User: An aspartate stands out at this site, its negative charge set in a strand beside a leucine. The target is a HypC/HybG/HupF family hydrogenase formation chaperone from Clostridium, and the binder is an antibody Fv.

Target: MCLGVPLKVIKIHGKEAVGEINNITKKIRIDFVPNVQIGDFVMVHAGFALDVMEKEDANETIDILNQVMEKENEL

Starting Fv: VH: EVQLVESGGGLVQPGGSLRLSCAASGFTISIYATSWVRQAPGKGLEWVSVIFEYGNINYADSVKGRFTISRHNSKNTLYLQMNSLRAEDTAVYYCARGPDALDVWGQGTTVTVSS VL: DIVMTQSPSFLSASVGDRVTITCRASQGVNSEALAWYQQKPGKAPKLLIYAASTLQSGVPSRFSGSGSGTEFTLTISSLQPEDFATYYCQQLNAGTFLTFGQGTKLEIK

Predicted starting complex, target first:
Amino acid sequence: MCLGVPLKVIKIHGKEAVGEINNITKKIRIDFVPNVQIGDFVMVHAGFALDVMEKEDANETIDILNQVMEKENEL
Amino acid sequence: EVQLVESGGGLVQPGGSLRLSCAASGFTISIYATSWVRQAPGKGLEWVSVIFEYGNINYADSVKGRFTISRHNSKNTLYLQMNSLRAEDTAVYYCARGPDALDVWGQGTTVTVSS
Amino acid sequence: DIVMTQSPSFLSASVGDRVTITCRASQGVNSEALAWYQQKPGKAPKLLIYAASTLQSGVPSRFSGSGSGTEFTLTISSLQPEDFATYYCQQLNAGTFLTFGQGTKLEIK
């Protein structure tokens, strides 16, 4: 199951951007979300921002991802 | 069980319109990206359109401006509205779950565009 | 735009054979977005491999995927009667979004 990762867009340069989650930054492509702005949250699959999320939805997804990561560490 | 079931295919004249439906069961369609993929007789697979979890949409250049993907969340159903149909749109149309790893497919519905 | 070219386009083999199908991209592709599908006549495609090498749940372990950059392979270690089908690779790119290879038809010898 391919799980998307929510990132906050912190820099934009052409069709490339930098996204951030939990103080980790990643380079991403924004070809499919051309109207995205700095501060927006995007759902990322395979290095591409594929959708733009509302802030509340992104925070919920981040909370779920953090809970999953904690469970895996407790194994 | 997780299923997708397409319907609405048929025979239509060039320039005509047709609306395909894809009913999802065993999962909530709005939680996933969902795609339309078509296959012309004797040919390979061609991606047509996708709607993402939060409503972003993309189309293949060959259908852009003629086809409209949409989703009705309370009916758990994906749609493809096809306008200005051409002979080259003749294909089996599949709906499939995912943006890149298409892990659930319907059985397909056949669209034939012929005079 | 990225073109995905499969080789061979057609392959004849016997039960028990080891089969390798190659997918070449015209430019480097992200292996996280590389998938393989099996399709039997009159049926929908079935996902076999995603993220280049990850086996989909319920797919027999005789199937495996490998590769990175511009070249990816699907291997069937010991061909079974139910494996005769057409196989497609697929990737995601910035241009067309999803692109499939032209397919490889695997037939019984």

How do they meet?

Expert: These structures and binding effects may be plausible, but all are computed rather than measured. Numbering is sequential along each chain; antibody residues are marked heavy or light, and unmarked ones belong to the target.

The aspartate is D51. Heavy CDR-H2 gathers around it, with hydrogen bonds from the backbone of heavy Y54, G55 and N56. Heavy P99 rests against H45 and L50, while the light chain meets D31, F32, A46 and F48.

User: Is the heavy F52→Y variant predicted to retain less affinity than the starting design?

Expert: Yes, it is predicted to retain less. Heavy F52, in CDR-H2, lies against L50 and D51. Tyrosine adds only a hydroxyl, yet the variant cannot be placed reliably on the target. There may be no room or partner for that polar group, though the uncertain pose leaves this a guess.

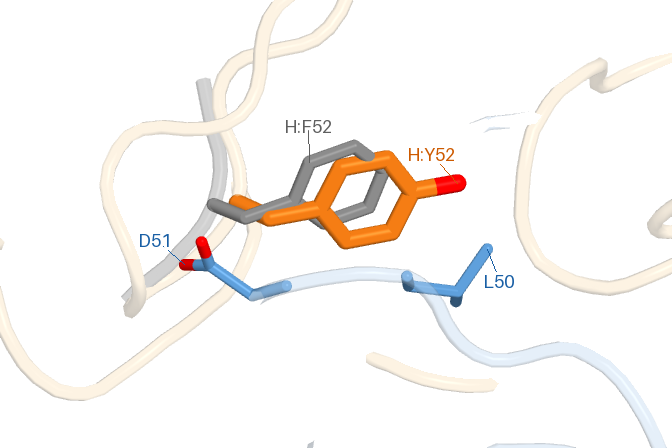
Heavy F52→Y is overlaid on the earlier pose near L50 and D51, with the old side chain gray, the new one orange and target residues blue. Dashes in these pictures mark polar contacts in a single prediction; the description keeps to bonds found in a majority of the models.

User: Do heavy Y32→F, light N30→D and light E32→S make a weaker binder?

Expert: Yes, weaker in the prediction, and again without a trustworthy pose. Heavy Y32 has no consistent contact to lose, but in CDR-L1, light N30 hydrogen-bonds to the A46 backbone and light E32 leans on A46. Aspartate lacks asparagine's donor group and serine has little reach, so that hold may suffer. The swaps cannot be judged separately.

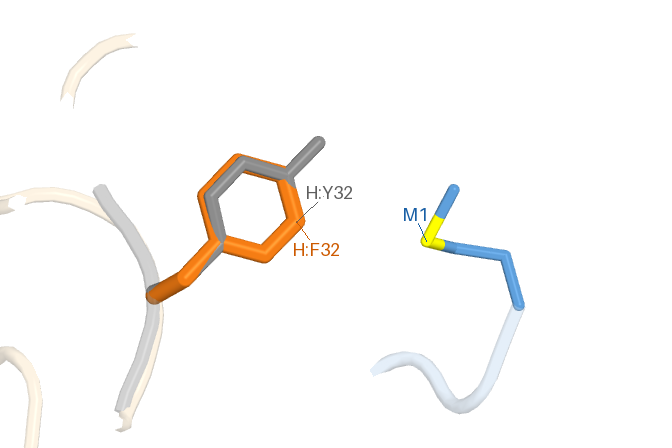
Heavy Y32→F is overlaid on the earlier pose, with the target's M1 drawn.

User: In the model, does heavy N58→L tighten or loosen the complex?

Expert: It tightens the modelled complex greatly, and this variant becomes the current lead. In CDR-H2, heavy N58 only grazes F32, whereas leucine settles against it. A hydrocarbon side chain probably suits that aromatic ring better than a polar amide does. Elsewhere, heavy P99 trades L50 for C2, and heavy D100 and light N30 close in on H45 and A46. The heavy G55 bond to D51 and the light A94 contact with D31 drop away.

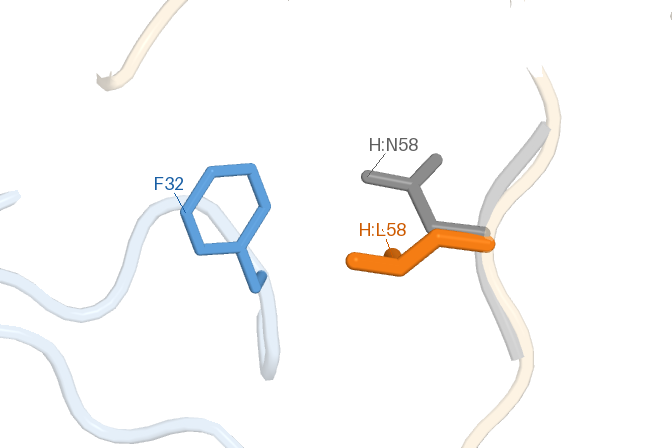
Heavy N58→L is shown with the target's F32.

User: Should heavy I31→L, heavy Y54→G and light N93→K go into affinity maturation?

Expert: No; together they are predicted to undermine binding severely. Heavy 31 and light 93 only skim the target before and after. Glycine at heavy 54 keeps the backbone bond to D51 but gives up the ring that covers D51, M53 and D57. That lost surface is the likeliest cause, though it is not isolated, and heavy D100 also lets go of H45.

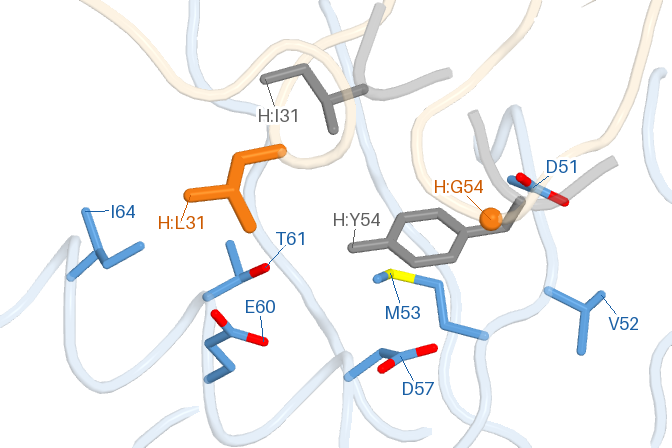
Heavy Y54→G and I31→L are shown with the target's D51, V52, M53, D57, E60, T61 and I64.

User: Is light N93→S predicted to improve on the current lead?

Expert: No, they come out roughly equal, so the lead stays. Asparagine and serine both just brush F32 and F48 from CDR-L3, which suggests that neither contributes much.

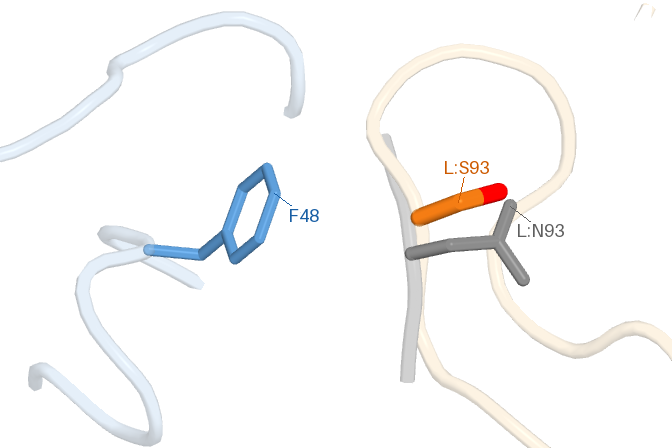
Light N93→S is shown with the target's F48.

User: Does the heavy P99→L variant retain less affinity than the current lead?

Expert: Yes, far less by prediction. In CDR-H3, the proline lies against C2, while leucine meets H45 and L50 instead. Despite some new contacts nearby, heavy Y54 loses its side-on contact with D51, heavy N56 its bond to the F32 backbone, and heavy D100 its bond to H45. Proline's compact, rigid ring may let the surrounding loops seat properly.

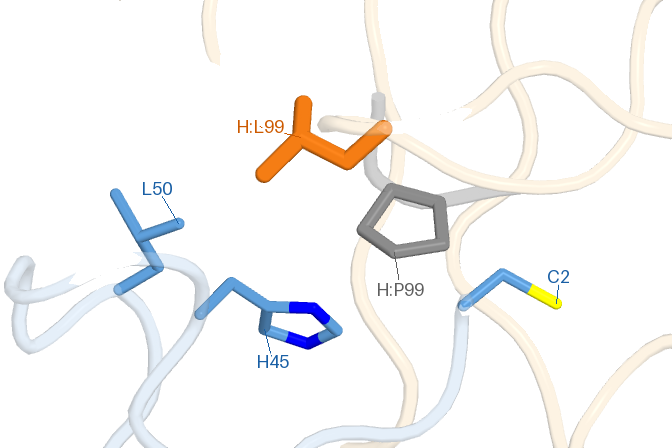
Heavy P99→L is shown with the target's C2, H45 and L50.

User: Do heavy F52→M, heavy E53→R and light G95→P weaken the binder?

Expert: No, the predicted binding is stronger, and all three enter the current lead. Heavy E53 puts a negative charge near D51; arginine removes that pairing, forms a salt bridge with D57 and bonds to D51 through its backbone. Methionine keeps the phenylalanine's contacts with L50 and D51, and light P95 just reaches F32. Heavy P99 moves from C2 back to L50, light A94 regains D31, and light E32 bonds to the A46 backbone. Charge reversal is an appealing explanation, but no swap is tested alone.

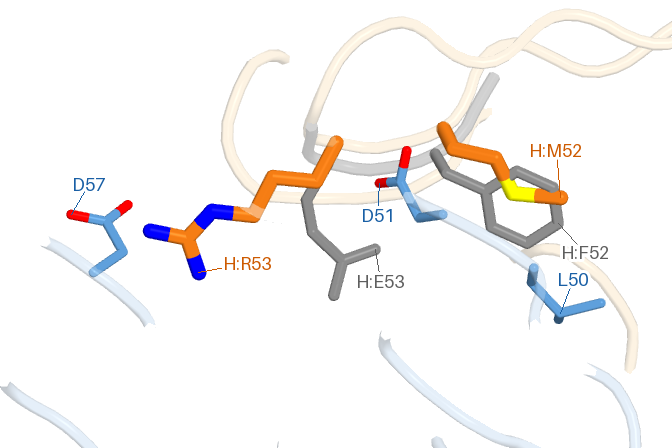
Heavy F52→M and E53→R are shown with the target's L50, D51 and D57.

User: Does light A33→Y tighten or loosen the modelled complex?

Expert: It loosens it. This CDR-L1 alanine only grazes H45 and A46, while tyrosine presses against both and bonds to the A46 backbone. However, light N30 loses its close fit with A46, and light E32 its bond there. The large ring seems to displace its neighbours, costing more than it adds.

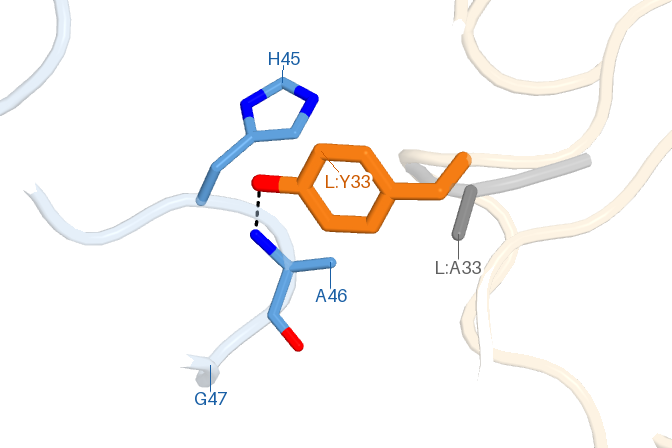
Light A33→Y is shown with the target's H45, A46 and G47.

User: Do heavy N56→S, light P95→H and light F97→D belong in affinity maturation?

Expert: No; the set is expected to damage binding badly. Heavy N56 bonds to the backbones of F32 and L50, and the shorter serine reaches neither, holding only D51. Light H95 drifts off F32, and aspartate at light 97 scarcely meets the ring that phenylalanine rests against. Light L92 picks up F32 and L50, apparently without compensating. Lost bonds and a charge beside a hydrophobic patch could both matter.

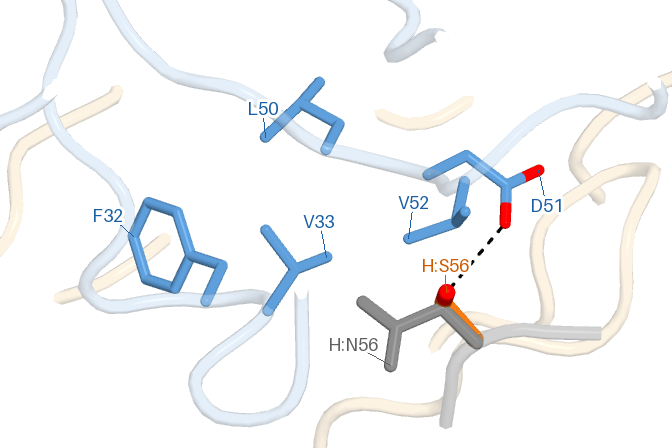
Heavy N56→S is shown with the target's F32, V33, L50, D51 and V52.

User: Are heavy Y54→V, light L92→P and light F97→V a predicted improvement?

Expert: No, a large step backward, with no dependable pose. In the current lead, heavy Y54 spans D51 through E54 and also reaches D57, to which it hydrogen-bonds. Light L92 covers F48 and light F97 covers F32. Each replacement is smaller, so the variant plausibly gives up surface in three places, though the blame cannot be divided.

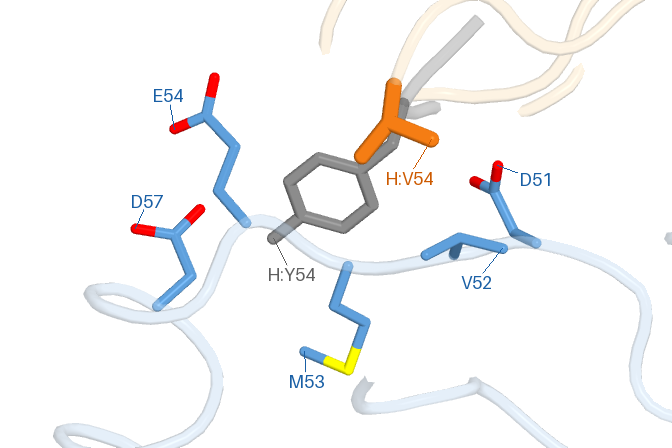
Heavy Y54→V is overlaid on the earlier pose beside the target's D51, V52, M53, E54 and D57.

User: Does the light L92→I variant retain less affinity than the current lead?

Expert: No, its predicted affinity is about the same, and the lead is kept. Isoleucine sits against F48 as leucine does, and light F97 gains contact with L50. F48 appears to accept either branching of a similarly sized hydrophobic side chain.

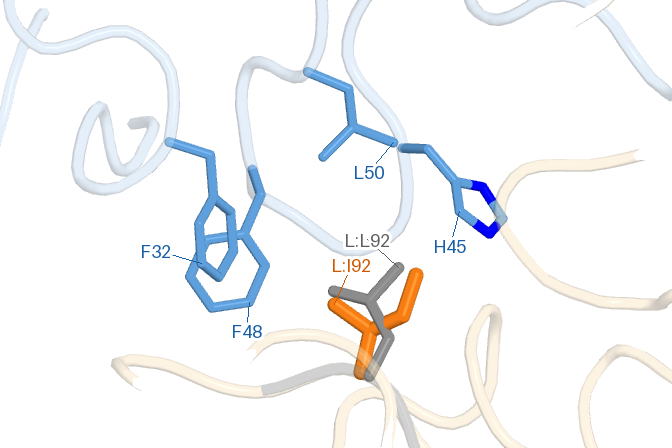
Light L92→I is shown with the target's F32, H45, F48 and L50.

User: Do heavy T34→M, heavy D100→S and light A33→G make it a weaker binder?

Expert: No, computed binding is essentially unchanged, and the lead stands. Heavy 34 makes no lasting contact either way. Serine at heavy 100 keeps the hydrogen bond to H45 with less surface against it, and light G33 skims H45 and A46 as alanine does. Light N30 loses its A46 bond while light F97 gains L50, perhaps an even trade.

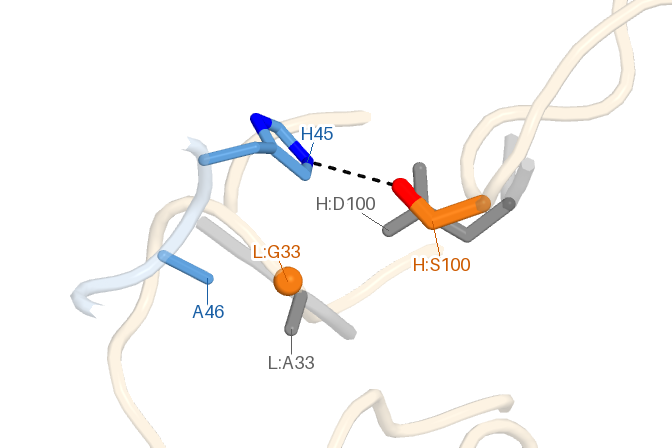
Heavy D100→S and light A33→G are shown with the target's H45 and A46.

User: Does heavy D100→S alone tighten or loosen the complex?

Expert: Neither; the modelled complex is about as tight, so the lead keeps its aspartate. Serine again bonds to H45 without the wider contact, and light E32 adds its own bond to that histidine. A negative charge at heavy 100 seems unnecessary when a small polar group can supply the bond.

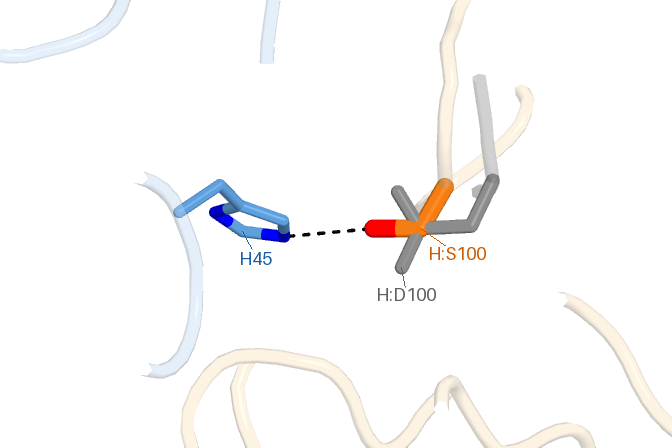
Heavy D100→S is shown with the target's H45.

User: Should heavy R53→K, light Y50→H and light L92→E go forward for maturation?

Expert: No; they are predicted to reduce binding. Lysine keeps the positive charge and the backbone bond to D51, but loses the D57 salt bridge. Light 50, in the framework, stays clear of the target. Glutamate at light 92 exchanges a snug fit on F48 for glancing contacts in a largely nonpolar patch, and light E32 loses its A46 bond. The lysine, the glutamate or both could be responsible.

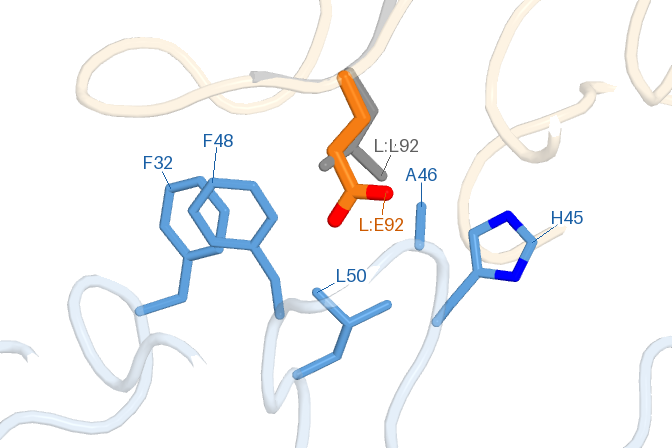
Light L92→E is shown with the target's F32, H45, A46, F48 and L50.

User: Are heavy I31→S, heavy M52→A and light P95→G predicted to improve on the current lead?

Expert: No, a step backward. Heavy 31 has no stable contact in either form. Alanine at heavy 52 still meets D51 but falls short of L50. Light G95 leaves F32, and neighbouring light A94 loses D31. Uncovering L50 or making CDR-L3 more flexible might explain the decline.

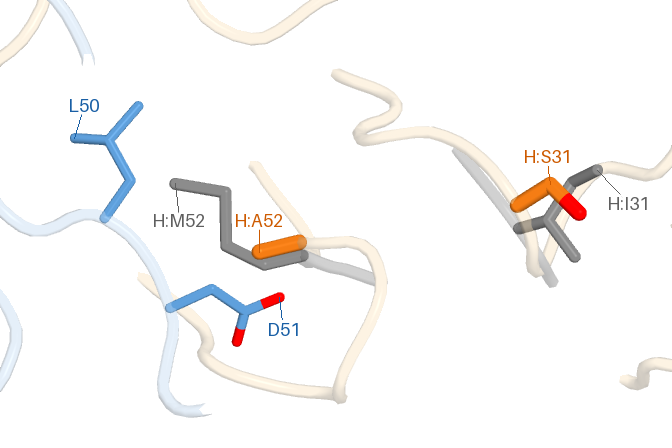
Heavy M52→A and I31→S are shown with the target's L50 and D51.

User: Does the variant with light Y50→Q, Q56→Y and L92→I retain less affinity?

Expert: No, the model gives it about the same, so the lead is unchanged. Light 50 and light 56, the latter in CDR-L2, have no steady hold on the target before or after, and isoleucine again takes leucine's place against F48.

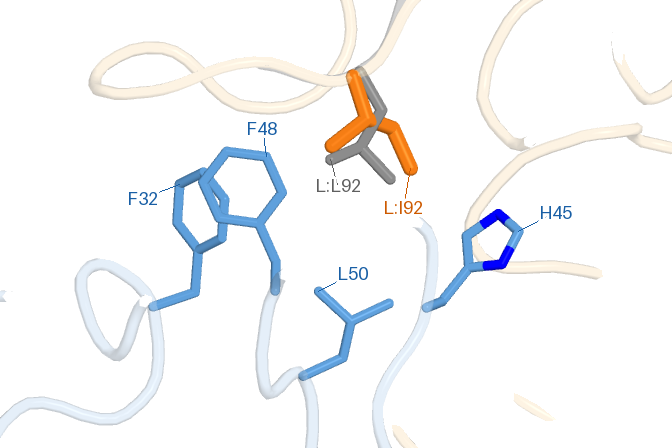
Light L92→I from this combination is shown with the target's F32, H45, F48 and L50.

User: Which design comes out best overall?

Expert: The one carrying heavy F52→M, E53→R and N58→L with light G95→P. It is predicted to bind far better than the start, with a confidently modelled interface.

Final Fv: VH: EVQLVESGGGLVQPGGSLRLSCAASGFTISIYATSWVRQAPGKGLEWVSVIMRYGNILYADSVKGRFTISRHNSKNTLYLQMNSLRAEDTAVYYCARGPDALDVWGQGTTVTVSS VL: DIVMTQSPSFLSASVGDRVTITCRASQGVNSEALAWYQQKPGKAPKLLIYAASTLQSGVPSRFSGSGSGTEFTLTISSLQPEDFATYYCQQLNAPTFLTFGQGTKLEIK

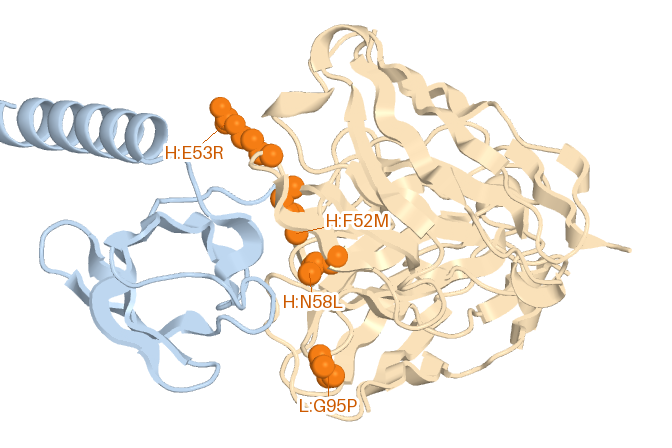
The whole final complex is shown with the target pale blue, the binder pale orange and side chains that differ from the start as orange spheres.

User: What does this target want from a binder?

Expert: The predictions favor a CDR-H2 that hydrogen-bonds to D51 through its backbone, with arginine at heavy 53 for D57, tyrosine at heavy 54 lying along D51 to D57, and asparagine at heavy 56 for the F32 and L50 backbones. These side-chain preferences come from combined swaps, so they are tentative.

They also favor hydrophobic cover: leucine at heavy 58, the clearest single gain, and phenylalanine at light 97 for F32; methionine or phenylalanine at heavy 52 for L50; and leucine or isoleucine at light 92 for F48. Near H45 and A46, they favor proline at heavy 99, aspartate or serine at heavy 100, a small residue at light 33, and keeping light N30 and E32.

They argue against tyrosine at heavy 52 or light 33 and leucine at heavy 99. Less certainly, they discourage shrinking heavy 54 or 56 and placing acidic side chains beside D51, F32 or F48.